Mutating a nanobody against an insect ADF-H domain

The target is an ADF-H (actin-depolymerizing factor homology) domain-containing protein from Neoptera, and the sequence shown may be just one domain of it.

Target sequence: MTSNNMCDIKDDVKDALKEFRFRKNPKNAALLLKVDREKQKICVDELIENVQIEELQDIIPEHEPRYIIYTYKMEHSDGRISYPMCFIFYTPSNIQMELQVLYAGMKLVLQREAGLTRVYEVRELEELTEDWLKEKLSR

Starting nanobody, numbered sequentially along the chain: QVQLVESGGALVQPGGSLRLSCAASGFIFSSYSMRWYRQAPGKEREWVAGMTGKTGRTSYEDSVKGRFTISRDDARNTVYLQMNSLKPEDTAVYYCNVYVGGQYWGQGTQVTVSS

A model of the two together, with the target as the first chain:
Amino acid sequence: MTSNNMCDIKDDVKDALKEFRFRKNPKNAALLLKVDREKQKICVDELIENVQIEELQDIIPEHEPRYIIYTYKMEHSDGRISYPMCFIFYTPSNIQMELQVLYAGMKLVLQREAGLTRVYEVRELEELTEDWLKEKLSR
Amino acid sequence: QVQLVESGGALVQPGGSLRLSCAASGFIFSSYSMRWYRQAPGKEREWVAGMTGKTGRTSYEDSVKGRFTISRDDARNTVYLQMNSLKPEDTAVYYCNVYVGGQYWGQGTQVTVSS
Repeated sequence: MTSNNMCDIKDDVKDALKEFRFRKNPKNAALLLKVDREKQKICVDELIENVQIEELQDIIPEHEPRYIIYTYKMEHSDGRISYPMCFIFYTPSNIQMELQVLYAGMKLVLQREAGLTRVYEVRELEELTEDWLKEKLSR
Repeated sequence: QVQLVESGGALVQPGGSLRLSCAASGFIFSSYSMRWYRQAPGKEREWVAGMTGKTGRTSYEDSVKGRFTISRDDARNTVYLQMNSLKPEDTAVYYCNVYVGGQYWGQGTQVTVSS
């Protein structure tokens, strides 16, 4: 029987998610999370403030999956500004199957802990563009 | 080993111009985004500008838009920050920064804007 109880997400990850969600003065920002292969647990990779989504193409190592929680500063036509937050799963297909399965298996638990309903997947880092994100958010 | 070395910091008068350089080594420079930060005494380090490696897209903190320009020379492995219309509030130590499997900083270069 595999353990899938509520303790699958470590307290430091929960704290990082809470702090990221309730940031004062939100701007474009990314919380990167990864899986510690040895412990098979989600851990915080990096918090990057003031980051364009295209910069993530150069920051995230190619061929290494990541969970990305991204806050986008969105200007609306009426001048209102909002900060939609989304969950992006970078899941490259050209990696070991065990790694793909590990990240896919833990995605839902993390998604639920983060409390996010805007959930997207990309297979290539080059997909991470502002145009792509605007299109996803317009649906 | 990743190394970043900033240079070009100086004392300038308000309204003046200055160009900072950051020489990079230890990674494939053209593939990575480069970022500039600054830190005034007693304040938090703040992001100033960024430039992607692959697509060349630039971004700026609101207070420097229109006055500062980030650029890069991939042949010299160098990123630049052209600072125009300098103001006393631009006084800070300026740092370049890159993420290459981890976050790396240079030593910083002092910019002082004073009459």

The site on the target runs from a strand (Glu46, Ile48, Glu49) through a loop (Asn50 to Gln52) into a helical stretch (Glu54, Glu55, Gln57, Asp58, Ile59), with Glu126 on another helix nearby. The starting nanobody meets it with all three CDRs and some framework. All structures and effects described here are computed, and none has been confirmed by experiment. Each design is made from, and compared with, the best one so far, called the baseline.

1. G50S+Y99F is predicted to bind more tightly and becomes the baseline. In the binder's CDR2, Gly50 only grazes the target, whereas Ser50 hydrogen-bonds to target Glu55. In CDR3, Phe99 lies against target Glu46, Ile48 and Ile59 just as the tyrosine does, so the hydroxyl seems dispensable on this partly hydrophobic patch. Either mutation could account for the gain.

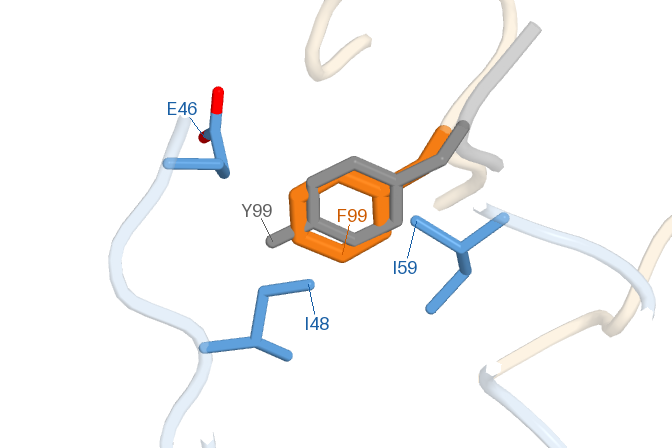
Y99F beside target Glu46, Ile48 and Ile59, with the old side chain in gray, the new one in orange and target residues in blue. Throughout, dashed lines are the polar contacts of just the one model drawn; only those that persist from model to model count as bonds in the text.

2. R35T has a negative predicted effect. Arg35, in the binder's CDR1, forms a salt bridge with target Glu55 and hydrogen-bonds to the backbone of target Glu49 and Asn50. Threonine, short and neutral, hardly reaches Glu55. The pose shifts and framework residues find new contacts, including binder Tyr37 with the target's Asn50 backbone, but these apparently cannot replace the arginine.

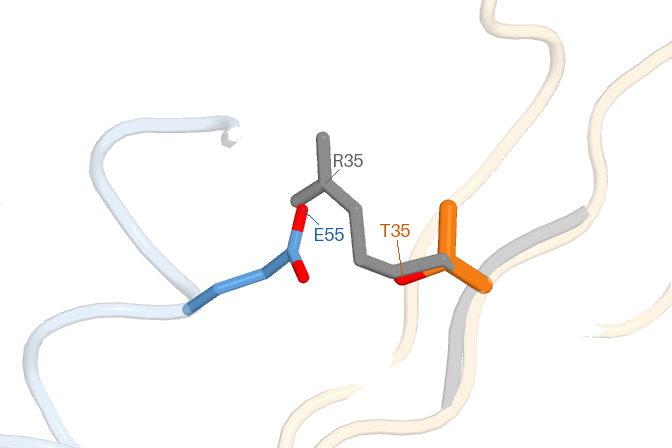
R35T near target Glu55, with the old binder laid onto the new pose.

3. S33R+T52N ranks far worse. In the baseline, binder Ser33 (CDR1) rests against target Glu55 and hydrogen-bonds to Asp58, while binder Thr52 (CDR2) sits against target Glu54 and Glu55. The variant cannot be docked with confidence. Arginine may be too large for the serine's place despite its complementary charge, though the asparagine could also be responsible.

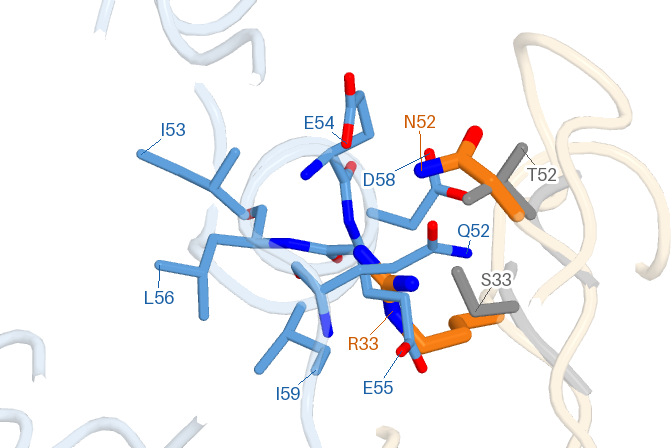
S33R+T52N laid onto the earlier design's pose, near target Glu54, Glu55 and Asp58.

4. With S59E, predicted binding is much weaker. Serine and glutamate at this CDR2 position both lean on target Gln52, so the contacts do not explain the drop. A longer side chain may fit poorly here, and a negative charge beside an acidic surface could add to the cost.

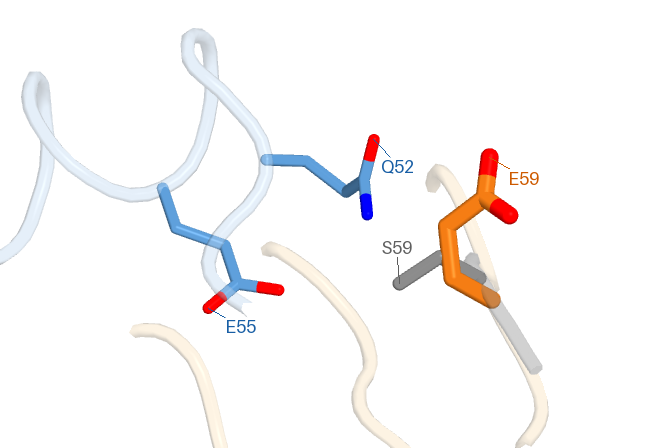
S59E with target Gln52 and Glu55.

5. S31A+T52D is expected to be a much weaker binder. The binder's Ser31, in CDR1, only brushes target Asp58, but its Thr52 lies directly against target Glu54 and Glu55. No reliable pose emerges for the variant. An aspartate facing those glutamates plausibly repels them, although the alanine's share is not separated.

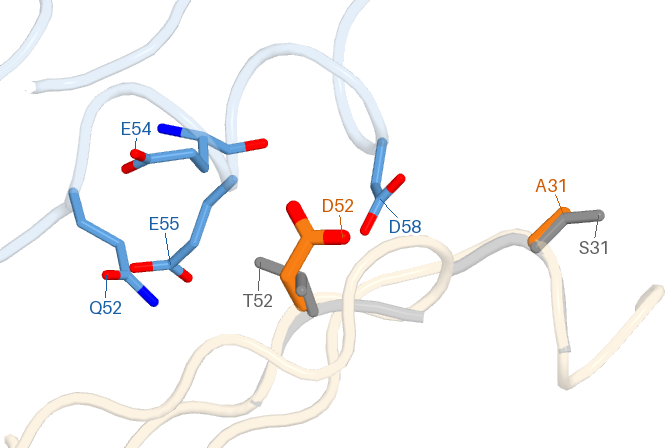
S31A+T52D laid onto the earlier design's pose, near target Glu54, Glu55 and Asp58.

6. For S31L+S33Q, the predicted effect is strongly negative. Both mutations enlarge CDR1 serines that face target Asp58, and the placement of the nanobody again becomes uncertain. As in design 3, binder Ser33 gives way to a longer residue, which suggests limited room against target Glu55 and Asp58. The leucine may contribute too.

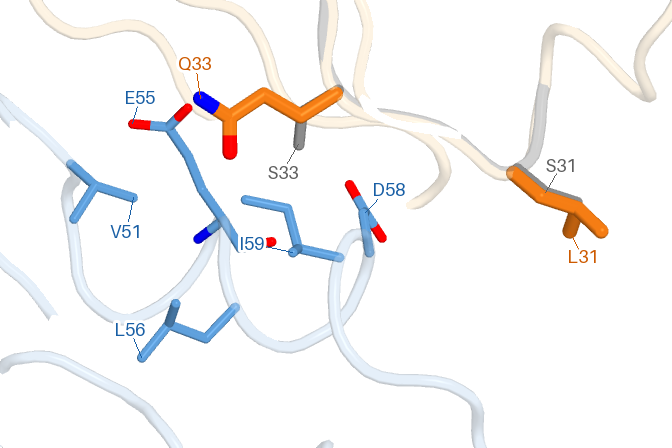
S31L+S33Q laid onto the earlier design's pose, near target Glu55, Asp58 and Ile59.

7. R57Q+T58I ranks better, and both CDR2 mutations are carried forward. Binder Gln57 still lies against target Glu54 but gives up the arginine's salt bridge, while binder Ile58, like the threonine, just skims target Gln52. Elsewhere, binder Arg35 settles against target Glu55. The local contacts offer no clear reason for the gain, but the lost salt bridge is evidently not essential.

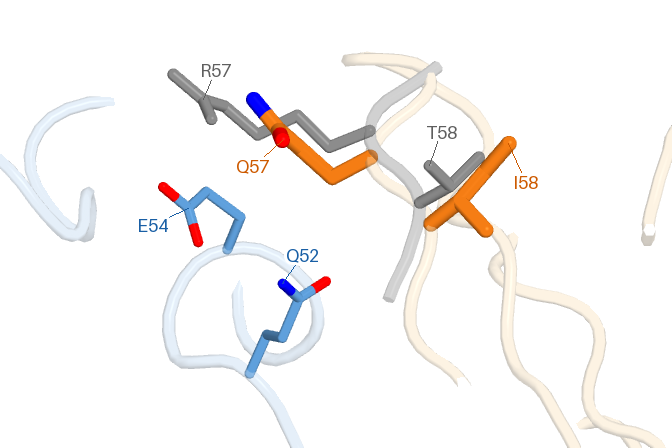
R57Q+T58I with target Gln52 and Glu54.

8. S31L+S50G is predicted to bind far more weakly. Binder Leu31 is as marginal to target Asp58 as the serine is. Binder Ser50 makes only light contact with target Asn50 and Glu55 in this baseline, and glycine keeps just the touch on Glu55. Binder Arg35 also loses its close fit against Glu55. The serine may help support that arrangement, but S31L has now appeared in two large losses and could be the cause.

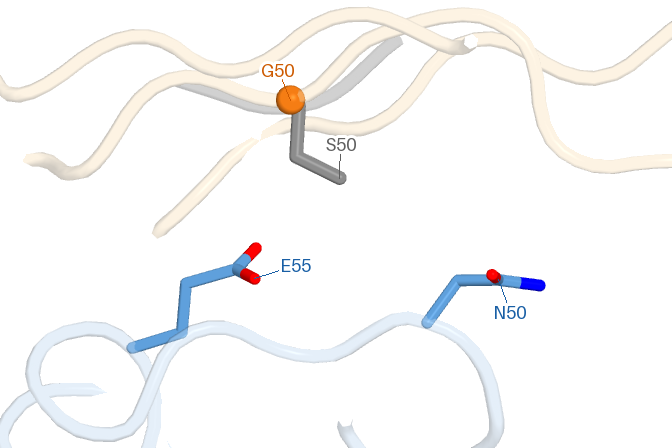
S50G with target Asn50 and Glu55.

9. K54R+Q57R gives much weaker predicted binding. In CDR2, binder Lys54 lightly touches target Gln57 and Asp58, whereas Arg54 reaches target Glu126 for a salt bridge. Binder Arg57 restores the bridge to target Glu54. Meanwhile, binder Arg35 no longer sits as closely against target Glu55. The added ion pairs do not explain the loss; they may be too exposed to solvent to repay a poorer central fit.

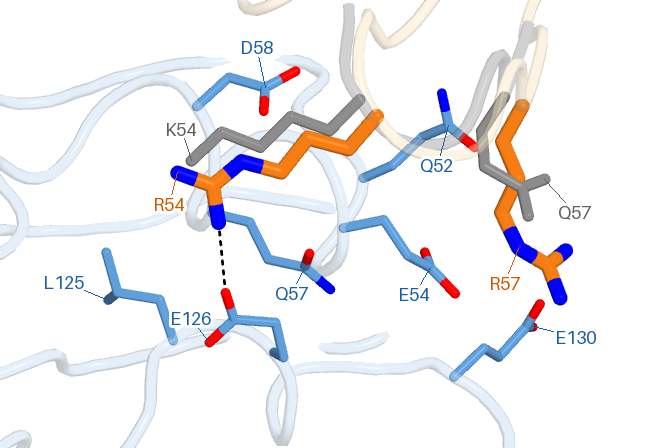
K54R+Q57R among target Glu54, Gln57, Asp58 and Glu126.

10. R35V+I58N ranks far worse. The mutations remove binder Arg35, with its bonds to target Glu55 and the Glu49 and Asn50 backbone, and binder Ile58, which scarcely meets target Gln52. The complex is no longer modelled with confidence. Valine can make none of the arginine's polar bonds, and design 2 points to that loss as a likely cause, though the asparagine may deepen it.

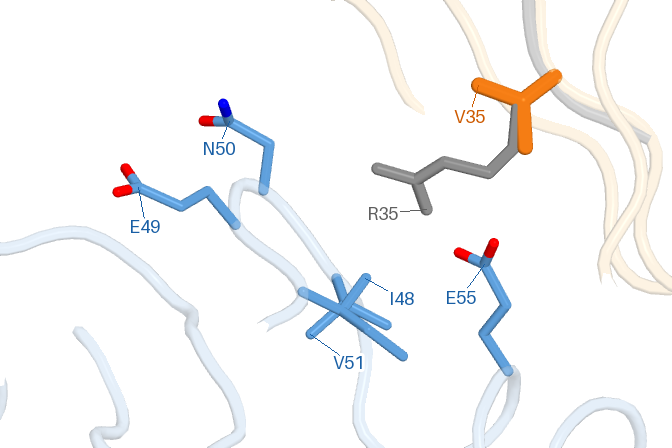
R35V laid onto the earlier design's pose, near target Glu49, Asn50 and Glu55.

11. S59L has a large negative predicted effect. The leucine touches target Glu54 as well as the serine's partner Gln52, but the pose shifts. Binder Tyr37, Trp47 and Ser50 gain contacts, while binder Arg35 loses its hydrogen bond to the target's Glu49 backbone. Since glutamate and leucine each fare badly alone at this position, size looks like the shared problem.

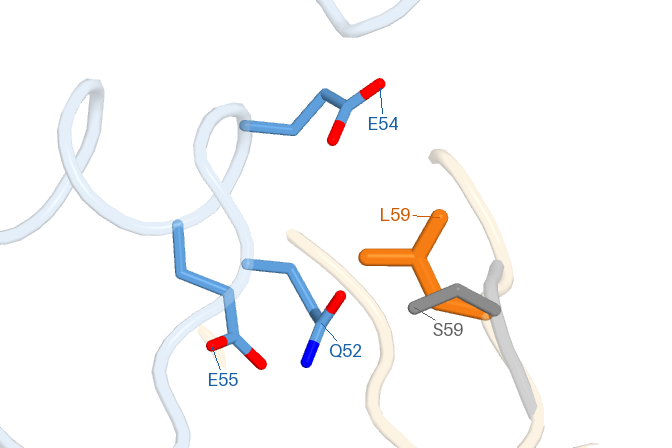
S59L with target Gln52, Glu54 and Glu55, the old binder laid onto the new pose.

12. K54R+G102D is expected to be a far weaker binder. Binder Arg54 again bridges to target Glu126 and now also presses against Asp58. In CDR3, binder Gly102 is at the fringe of target Glu46, and aspartate brings a like charge close to it. Repulsion is a reasonable inference, but K54R is also present in design 9 and cannot be cleared.

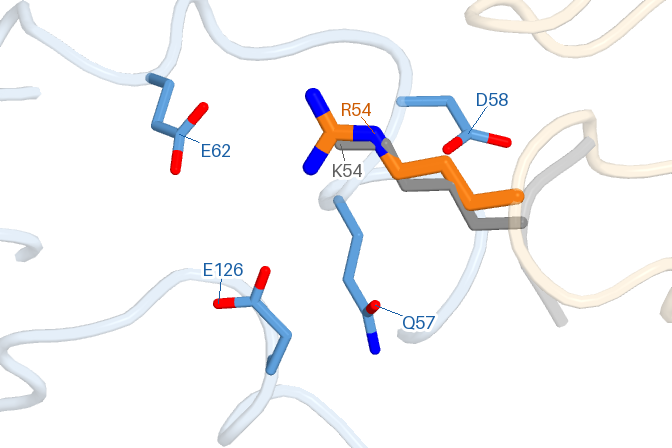
K54R with target Gln57, Asp58 and Glu126.

13. With S50H+F99V, predicted binding is much weaker. Binder His50 lies against target Gln52 and Glu55, where the serine makes only light contact with the site. Binder Val99 keeps target Ile48 and Ile59 but loses Glu46. Valine may cover too little of the patch, histidine may crowd the middle of the interface, or both.

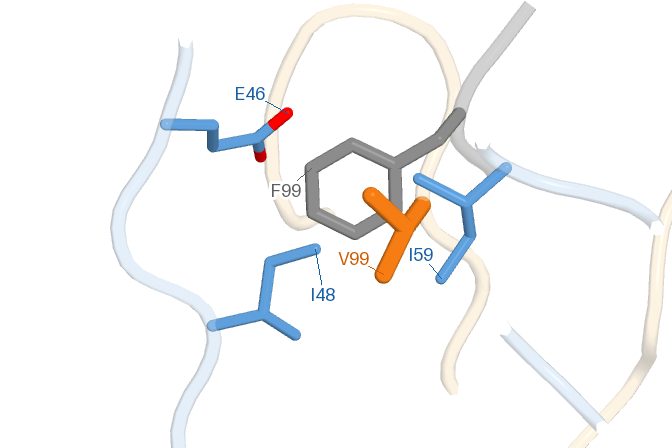
F99V with target Glu46, Ile48 and Ile59.

14. Y32K is predicted to bind more tightly and becomes the baseline. Tyr32, in the binder's CDR1, hardly engages target Asp58, whereas lysine hydrogen-bonds to its backbone. The side-chain hydrogen bond of binder Ser33 moves from target Asp58 to Glu55, and binder Arg35 sits less closely against Glu55 while keeping its salt bridge. The gain belongs to this one mutation, probably through the new bond and a charge that suits the acidic surroundings.

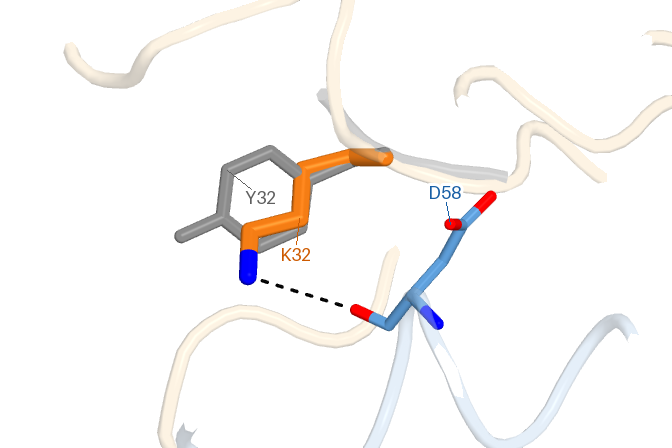
Y32K with target Asp58.

15. S50T ranks about the same, so the baseline keeps its serine. Threonine rests against target Glu55 where serine only brushes it, and binder Lys54 gains contact with target Gln57 and a backbone hydrogen bond to Asp58. The position seems to have room for an extra methyl group, but the added contacts bring no predicted benefit.

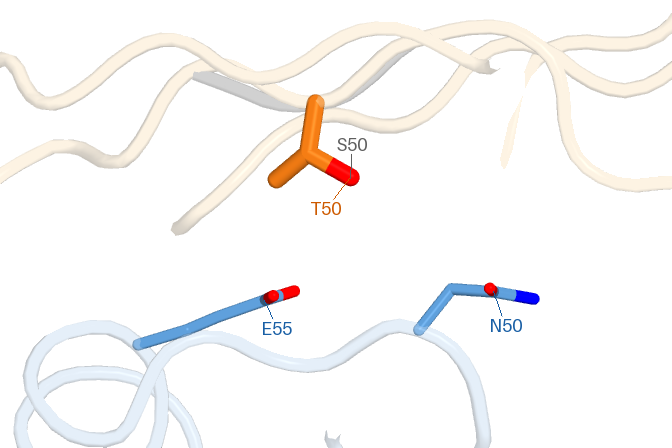
S50T with target Asn50 and Glu55.

The best overall is design 14, which carries Y32K+G50S+R57Q+T58I+Y99F. It ranks far better than the starting nanobody, and its interface is predicted with confidence.

Final sequence: QVQLVESGGALVQPGGSLRLSCAASGFIFSSKSMRWYRQAPGKEREWVASMTGKTGQISYEDSVKGRFTISRDDARNTVYLQMNSLKPEDTAVYYCNVFVGGQYWGQGTQVTVSS

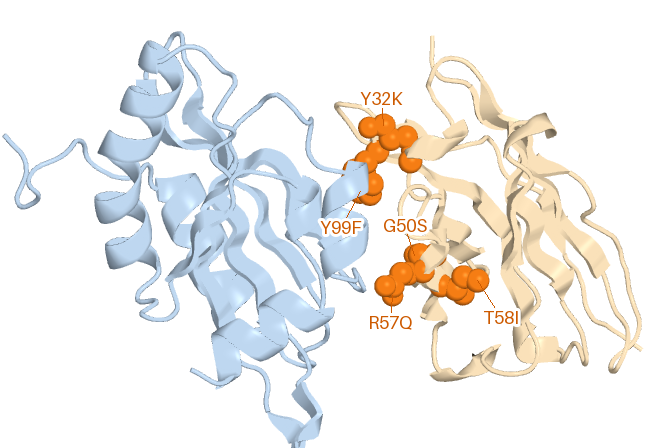
The whole final complex, with the target in pale blue, the binder in pale orange and side chains that differ from the start as orange spheres.

The predictions favor a binder organized around target Glu55 and Asp58. Binder position 35 calls for arginine, which pairs with Glu55 and reaches the backbone of target Glu49 and Asn50. Binder Lys32, Ser33 and Gly53 supply hydrogen bonds around Asp58, with Ser33 also bonding to Glu55. Small polar residues appear to suit the close approaches: serine at binder positions 33 and 59, threonine at 52, and either at 50. Binder Phe99 covers target Glu46, Ile48 and Ile59, and framework Trp47 rests against target Asn50. Binder Gln57 and Ile58 are favored as a pair, with lysine retained at 54.

The predictions argue most directly against shortening binder Arg35 or enlarging binder Ser59. Paired mutations also caution against bulk at binder positions 31, 33 and 50, a smaller residue at 99, and aspartate at 52 or 102, where it faces target glutamates. Although the site is acidic, positive charge is not favored everywhere: lysine at binder position 32 helps, while every design that introduces an arginine ranks far worse, even when it gains salt bridges.